The starting design is a nanobody of 124 residues, modelled against a bacterial YcfA family protein. It sits on the helices and loops near the target's C-terminus, touching them with all three CDRs and part of its framework. Every structure and outcome described here is a computational prediction, and none comes from an assay.

Target sequence: MRIVRPRKDVETALENKGFRKNNNDHRKFVYYSLSGKKTSIWTKTSHGTSHKDISLDNLKKMAKQCRLTLQDFCDLLDCPLSREEYEQRMVSGGYIMLKQI

Starting nanobody: DVQLVESGGGLVQPGGSLRLSCAASGRTSSIAQMGWFRQAPGKEREFIGAIVWINGEIYYAVSEKGRFTISRDNSKNTLYLQMNSLRPEDTAVYYCAAIALSPGGSRLEVIVYWGQGTLVTVSS

Backbone model:
Amino acid sequence: MRIVRPRKDVETALENKGFRKNNNDHRKFVYYSLSGKKTSIWTKTSHGTSHKDISLDNLKKMAKQCRLTLQDFCDLLDCPLSREEYEQRMVSGGYIMLKQI
Amino acid sequence: DVQLVESGGGLVQPGGSLRLSCAASGRTSSIAQMGWFRQAPGKEREFIGAIVWINGEIYYAVSEKGRFTISRDNSKNTLYLQMNSLRPEDTAVYYCAAIALSPGGSRLEVIVYWGQGTLVTVSS
């Protein structure tokens, strides 16, 4: 598990997994379902004062916002957890609603 | 696969009530959520509400004004929509939908199944 990650790398990984930047807060990322619909799941890369890197503590905050353990969030960022499996977990847990599919 | 069959639609006077049913069959263990939509003539399909199957949590569209109540019977894999104080603008085809999760294996998918719809007409 990486202690510190470049902010740019985290933002790119989020976008590859279906998160999109918010128009009004470029550090906020909102998950869009595989059908293209906006969900209530979001996270921010603007935690703390780091301009280039995201600390472990900030990764923990992001994981909670994405409804994942820290390990599963890292797996989302690093590819083992696919967008499809992520969406399944969020639907099963009721974090993504039927109207958002 | 999952099959959904709605029933209980019909003609009702304004102020009346109807209870719609949606019976699920097939691979019902794969169902994660079930819900109701409606489509009035010339309008886009409108979400009403849904239930998370594993824990029974119910959520409604923001526009829902409390005249409709969702419930279920787990033993029959059946979803209900109780509609009260019906108005002519509630006239629509009412659809049941279910989110089913694919079994584990090669490709994980979130699949939405739809029923055929049941017509509700509210007219004096």
């Amino acid at each position: 598990m990486r202690i510190v990650r470049p902010r740019k790398d985290v933002e790119t990984a989020l976008e590859n997994k279906g998160f999109r930047k918010n128009n009004n807060d470029h550090r906020k990322f909102v998950y869009y379902s595989l059908s293209g619909k906006k969900t209530s799941i979001w996270t921010k890369t603007s935690h703390g004062t780091s301009h280039k890197d995201i600390s472990l503590d900030n990764l923990k905050k992001m994981a909670k916002q994405c409804r994942l353990t820290l390990q599963d969030f890292c797996d989302l960022l690093d590819c083992p957890l696919s967008r499809e499996e992520y969406e399944q977990r969020m639907v099963s847990g009721g974090y993504i609603m039927l109207k958002q599919i | 696969d999952v099959q959904l069959v709605e029933s209980g639609g019909g003609l009702v006077q304004p102020g009346g009530s109807l209870r719609l049913s949606c019976a699920a069959s097939g691979r019902t263990s794969s169902i994660a959520q079930m819900g109701w939509f409606r489509q009035a003539p010339g309008k886009e399909r409108e979400f009403i509400g849904a239930i998370v199957w594993i824990n029974g949590e119910i959520y409604y569209a923001v526009s829902e004004k409390g005249r409709f109540t969702i419930s279920r019977d787990n033993s029959k894999n059946t979803l209900y929509l109780q509609m009260n104080s019906l108005r002519p603008e509630d006239t629509a085809v009412y659809y049941c939908a279910a989110i089913a999760l694919s079994p584990g294996g090669s490709r994980l998918e979130v699949i939405v199944y739809w029923g055929q719809g049941t017509l509700v007409t509210v007219s004096s």

Residues are numbered sequentially along each chain, not by an antibody scheme. In CDR1, Gln33 hydrogen bonds to the backbone of target Val91, Ile96 and Leu98. In CDR2, Tyr59 lies against target Met97 and also bonds to the Leu98 backbone, while Val52 meets target Gly94. The binder's Phe37, Ala50 and Ile99 gather around target Leu98, and its Phe47 rests on target Lys99. Further along CDR3, Leu101, Leu108, Glu109 and Val110 contact target Gln88, and Val112 contacts target Ile101. Each variant is compared with the parent sequence, meaning the best design so far.

In comparison to the parent sequence, the binder carrying V110K shows a predicted loss of affinity. Val110 rests against target Gln88 and Ile101, and a long, charged lysine probably suits this partly nonpolar spot less well. The variant has no reliable pose to confirm this.

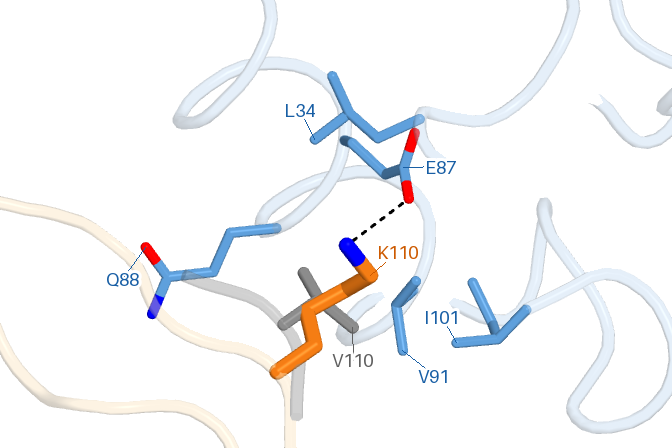
V110K is shown near target Glu87, Gln88 and Ile101, with the old side chain in gray, the new one in orange and target residues in blue. The close-ups each come from a single predicted structure, whose polar contacts are dashed; a bond that most other predictions lack is treated as absent in the text.

With Y59W/L101G/S102G, the binder is expected to bind less tightly. Tryptophan lacks the hydroxyl with which Tyr59 can reach the target's Leu98 backbone, and the glycines remove side chains near target Gln88 and may loosen CDR3. The complex cannot be modelled with confidence, and no single substitution can be blamed.

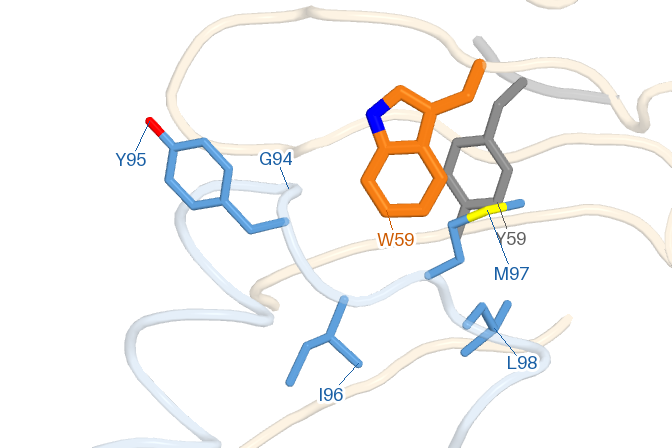
Y59W is shown beside target Ile96, Met97 and Leu98.

Taken alone, the G35L variant may well bind less tightly than the parent sequence, according to the prediction. Gly35 in CDR1 only grazes target Leu98, which other binder side chains already surround. A leucine may crowd them, though its placement is uncertain.

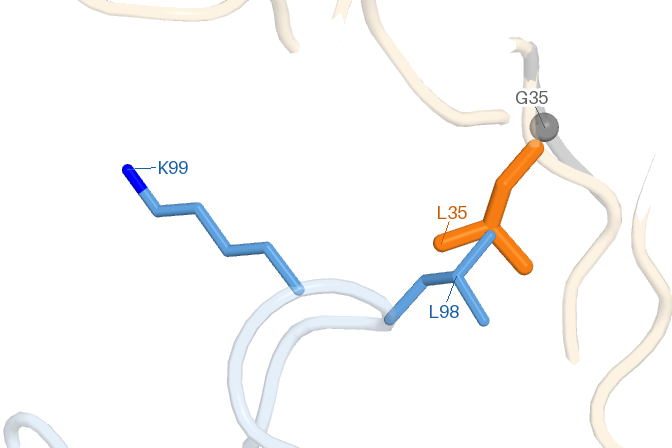
G35L is laid onto the earlier design's pose, beside target Leu98 and Lys99.

Compared with the parent sequence, the binder carrying A32G/L101K/S102T shows a computed drop in affinity. In the parent, Ala32 lightly touches target Val91 and Ser92, while Leu101 leans on target Gln88 and Ser102 brushes it. Losing nonpolar contact could explain the drop, but no dependable pose emerges, and the three effects cannot be separated.

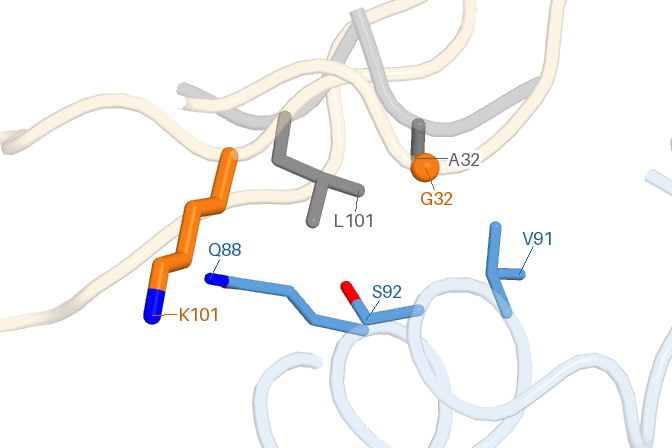
L101K and A32G are shown with target Gln88, Val91 and Ser92.

With L108H/E109L/V110N, the binder is expected to bind about as tightly. Leu108 gives up its packing on target Glu85 and Gln88, position 109 loses its backbone hydrogen bond to Gln88, and Asn110 merely skims the surface that valine rested on. The thinner contacts do not explain the unchanged outcome, and the parent sequence is kept.

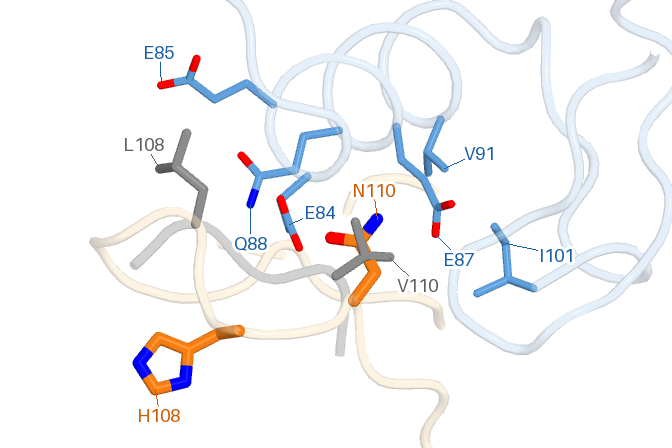
V110N and L108H are shown with target Glu84, Glu85, Gln88 and Ile101.

On its own, I99V is predicted to tighten binding. Both side chains at this CDR3 position contact target Val91, Leu98 and Ile101. Valine keeps the branched, hydrophobic shape with one carbon fewer, so it plausibly fits the same patch with less strain. I99V is carried forward into the parent sequence.

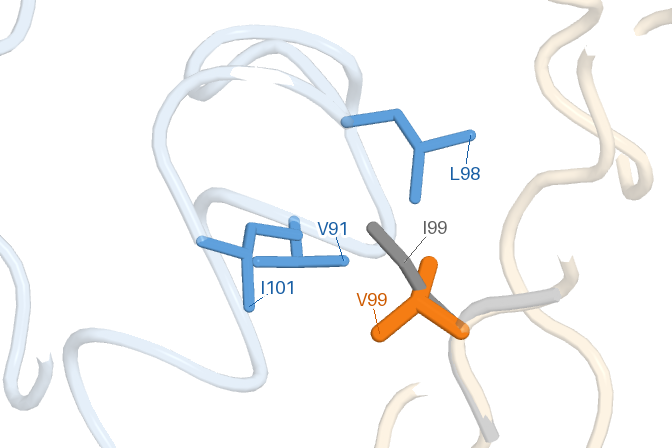
I99V is shown among target Val91, Leu98 and Ile101.

Against this new parent, the binder carrying L101H shows essentially no change in predicted affinity. Histidine keeps the leucine's contact with target Gln88 and adds hydrogen bonds to Gln88 and Ser92. However, binder Leu108 and Val110 lose their packing on target Gln88 and Ile101, respectively, which may cancel the benefit. The substitution is not kept.

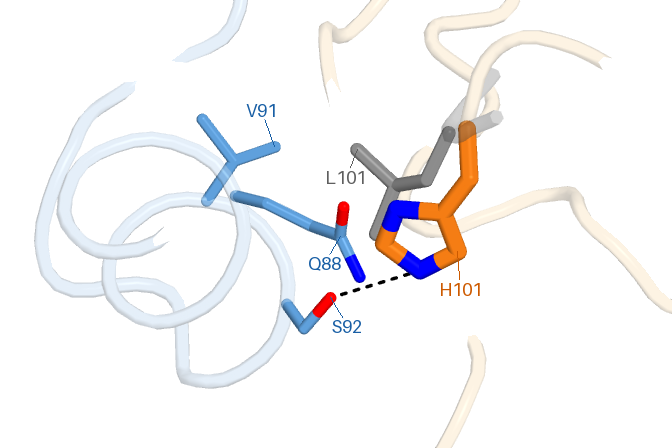
L101H is shown with target Gln88, Val91 and Ser92.

With Y59M, the binder is expected to bind less tightly. Methionine still lies against target Met97 but cannot replace the tyrosine's hydrogen bond to the Leu98 backbone. Nearby, binder Ala50 loses contact with target Leu98, while binder Gln33 and Val112 gain packing. The missing hydrogen bond is the likeliest cost.

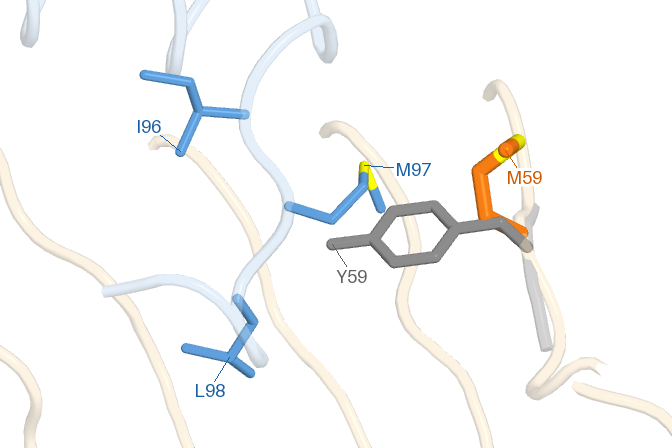
Y59M is shown beside target Ile96, Met97 and Leu98.

Taken alone, the I54E variant may well bind as tightly as the parent sequence, as modelled. Ile54 in CDR2 hardly reaches target Ser92, whereas glutamate forms a hydrogen bond with it. At the edge of an interface, such a bond may do little more than replace one with water. The parent stays as it is.

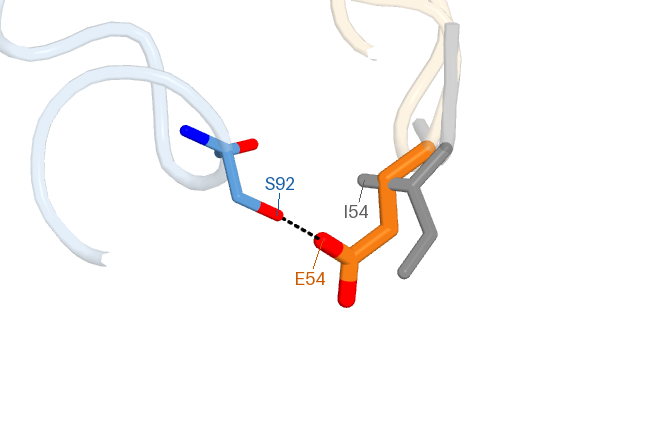
I54E is shown next to target Ser92.

Relative to the parent sequence, the binder carrying L101N shows about the same computed affinity. Asparagine stays against target Gln88 and bonds to target Ser92, while binder Leu108 loses its packing on Gln88. As with histidine, an added polar contact brings no net gain, and Leu101 remains.

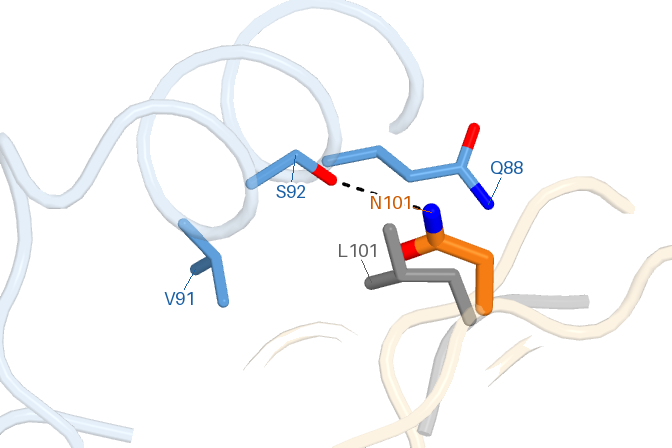
L101N is shown with target Gln88, Val91 and Ser92.

With Q33Y, the binder is expected to bind far less tightly. The amide of Gln33 can both donate and accept hydrogen bonds, and it ties into the backbone of target Val91, Ile96 and Leu98. A bulky ring with one hydroxyl is unlikely to reproduce that arrangement, and the variant finds no convincing pose.

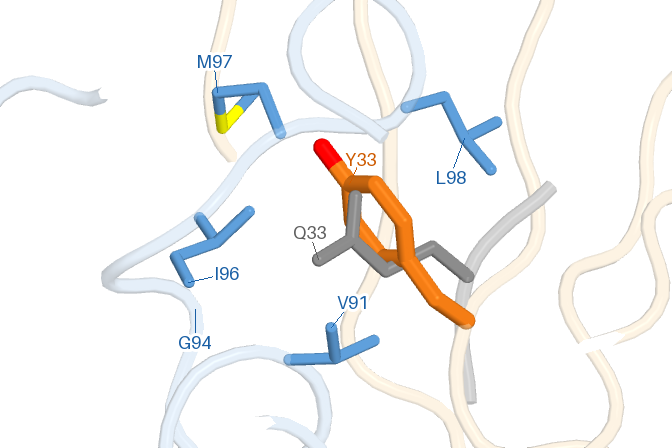
Q33Y is shown with target Val91, Ile96 and Leu98.

By itself, V99L is predicted to weaken binding greatly. Val99 nestles among target Val91, Leu98 and Ile101. Leucine is also hydrophobic, but it is larger and branches further from the backbone. A poor fit is the likely reason, although there is no trustworthy structure to show it.

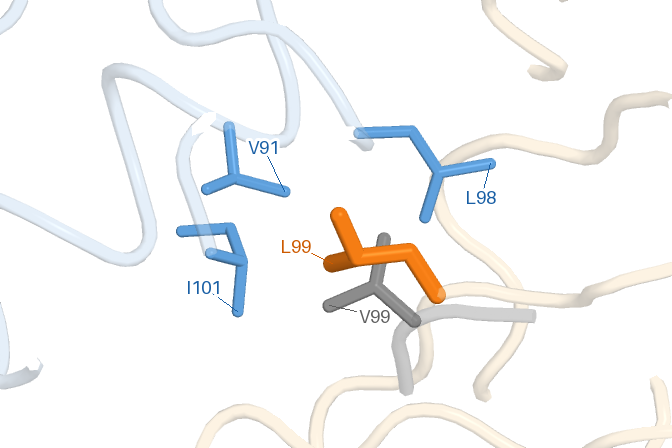
V99L is shown among target Val91, Leu98 and Ile101.

In comparison to the parent sequence, the binder carrying V112I shows little change in predicted affinity. The valine's packing on target Ile101 gives way to a glancing contact with target Leu98, and binder Leu108 eases off target Gln88. These contacts appear to matter little, and Val112 is retained.

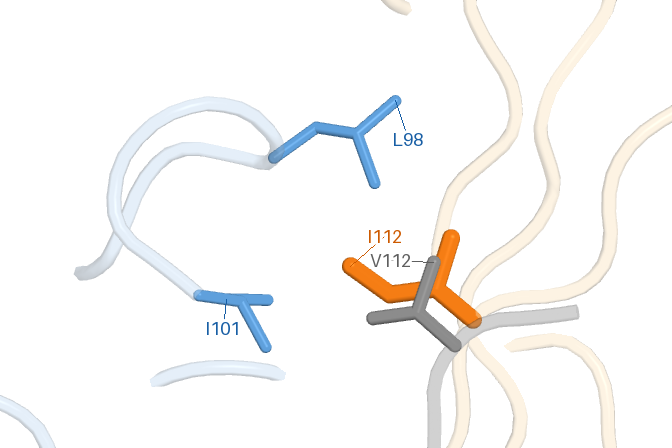
V112I is shown near target Leu98 and Ile101.

With V110P, the binder is expected to bind more tightly. Proline keeps the contact with target Gln88 and exchanges target Ile101 for Glu87. The backbone of binder Ser102 gains a hydrogen bond to Gln88, while binder Leu108 stops packing there. Because proline restricts the backbone, it may hold CDR3 in a shape that suits this helix. V110P joins I99V in the parent sequence.

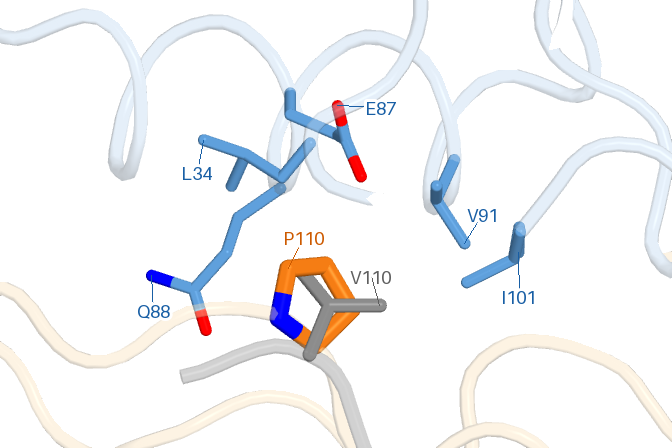
V110P is shown with target Glu87, Gln88 and Ile101.

Taken alone, the V99M variant is predicted to bind far less tightly than the updated parent. A long, flexible methionine replaces the compact valine that meets target Val91, Leu98 and Ile101. Its position cannot be modelled reliably, but the result agrees with the idea that space here is limited.

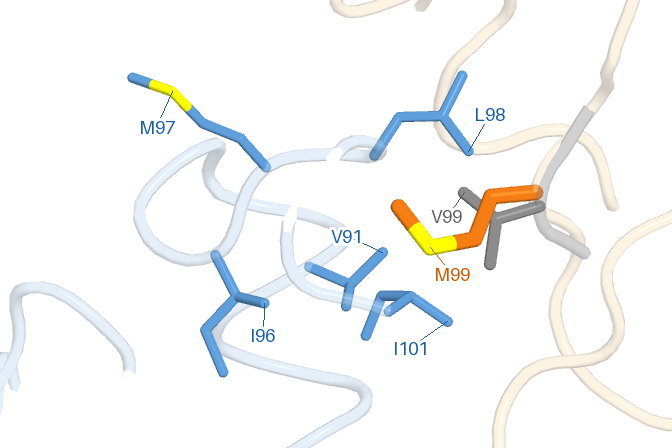
V99M is shown with target Val91, Met97, Leu98 and Ile101.

Compared with the parent sequence, the binder carrying V99I shows a large loss of predicted affinity. The restored isoleucine touches target Val91 and Leu98 but no longer Ile101, and binder Ser102 loses its backbone bond to target Gln88. A new salt bridge from binder Arg107 to target Glu84 does not compensate. The gap between valine and isoleucine is wider than before, perhaps because a loop containing Pro110 adjusts less easily to the extra carbon.

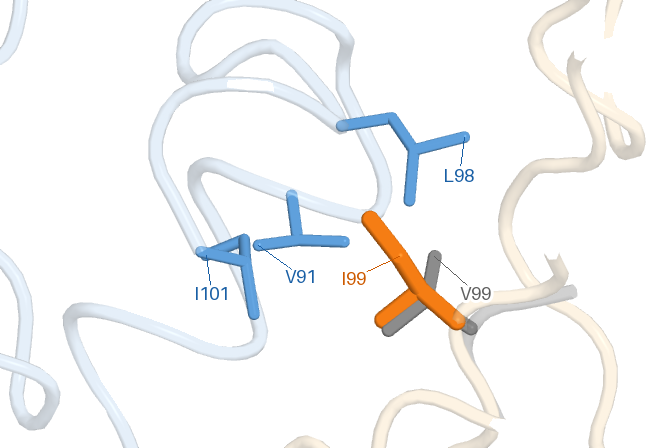
V99I is shown among target Val91, Leu98 and Ile101.

With M34V/S102Q/E109P, the binder is expected to bind more tightly. The contacts change little: Val34, like methionine, just reaches target Leu98, and Gln102 keeps the backbone bond to target Gln88. Pro109 skims target Leu34, Glu84 and now Gln88, and binder Arg107 settles against target Ser82. Proline may stiffen the loop while removing a negative charge near target Glu84, but none of the substitutions is tested alone. All three are carried forward.

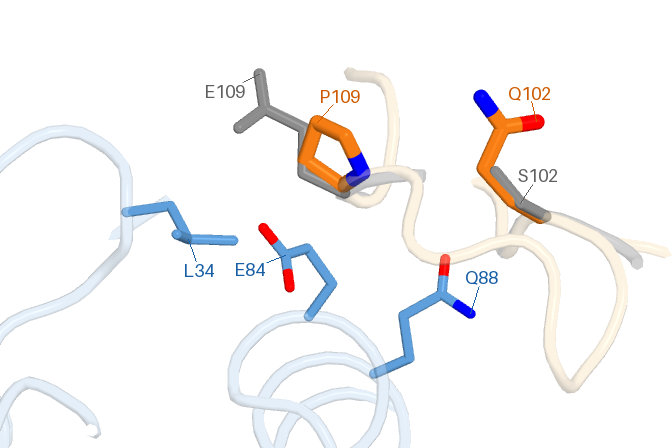
E109P and S102Q are shown with target Leu34, Glu84 and Gln88.

On its own, G35Y is computed to make binding much weaker. Where glycine made only faint contact, tyrosine presses on target Met97 and Leu98 and bonds to the Leu98 backbone. But the pose shifts: despite some new packing elsewhere, binder Gln33 loses its own bond to that backbone, and framework Phe37 and Phe47 come away from target Lys99. Together with G35L, this suggests that a large side chain here displaces better contacts than it makes.

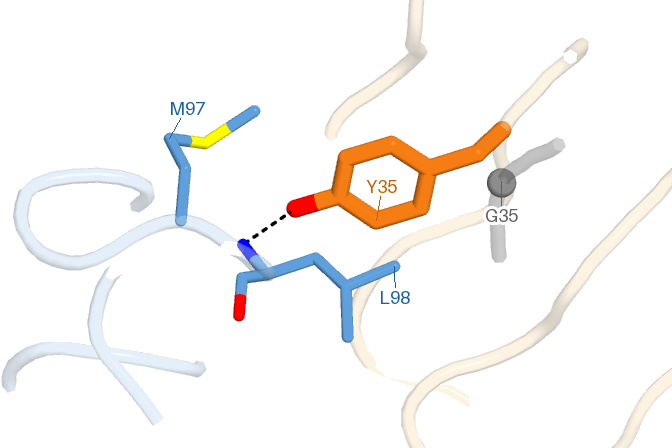
G35Y is shown beside target Met97 and Leu98.

Relative to the parent sequence, the binder carrying G105R/R107Y/L108V shows a predicted loss of affinity. Tyr107 rests on target Ser82 as arginine did. Positions 105 and 108, formerly in slight contact, now bond through their backbones to target Gln88, and binder Ser106 gains backbone bonds to target Ser82 and Glu85. These added contacts do not explain the loss, and the substitutions are not kept.

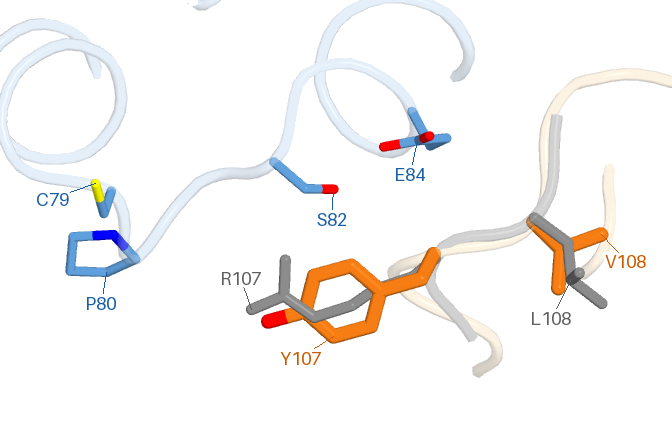
R107Y and L108V are shown with target Cys79, Pro80, Ser82 and Glu84.

The best design of the series carries M34V/I99V/S102Q/E109P/V110P. Its interface is modelled with confidence, and it is predicted to bind far more tightly than the starting design.

Final nanobody: DVQLVESGGGLVQPGGSLRLSCAASGRTSSIAQVGWFRQAPGKEREFIGAIVWINGEIYYAVSEKGRFTISRDNSKNTLYLQMNSLRPEDTAVYYCAAVALQPGGSRLPPIVYWGQGTLVTVSS

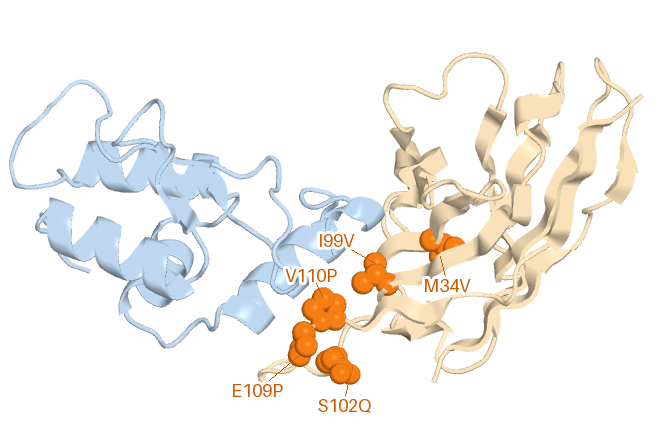
The final complex is shown with the target in pale blue, the binder in pale orange and the side chains that differ from the start as orange spheres.

Against this target, the predictions favor a binder that satisfies the exposed backbone between target Val91 and Leu98 and fits closely around the neighboring hydrophobic side chains. On the binder, that means glutamine at 33 and tyrosine at 59 for the hydrogen bonds, a compact valine at 99, and glycine at 35, with Phe37 and Phe47 resting on target Leu98 and Lys99. Along the target helix bearing Gln88, they favor proline at binder position 110, and Pro109 in combination with Val34 and Gln102. Binder positions 54, 101 and 112 tolerate the single substitutions tried, and extra hydrogen bonds to target Ser92 bring no clear gain. The predictions disfavor lysine at 110, methionine at 59, bulk at 35, tyrosine at 33, and isoleucine, leucine or methionine at 99, even where a substitution adds contacts.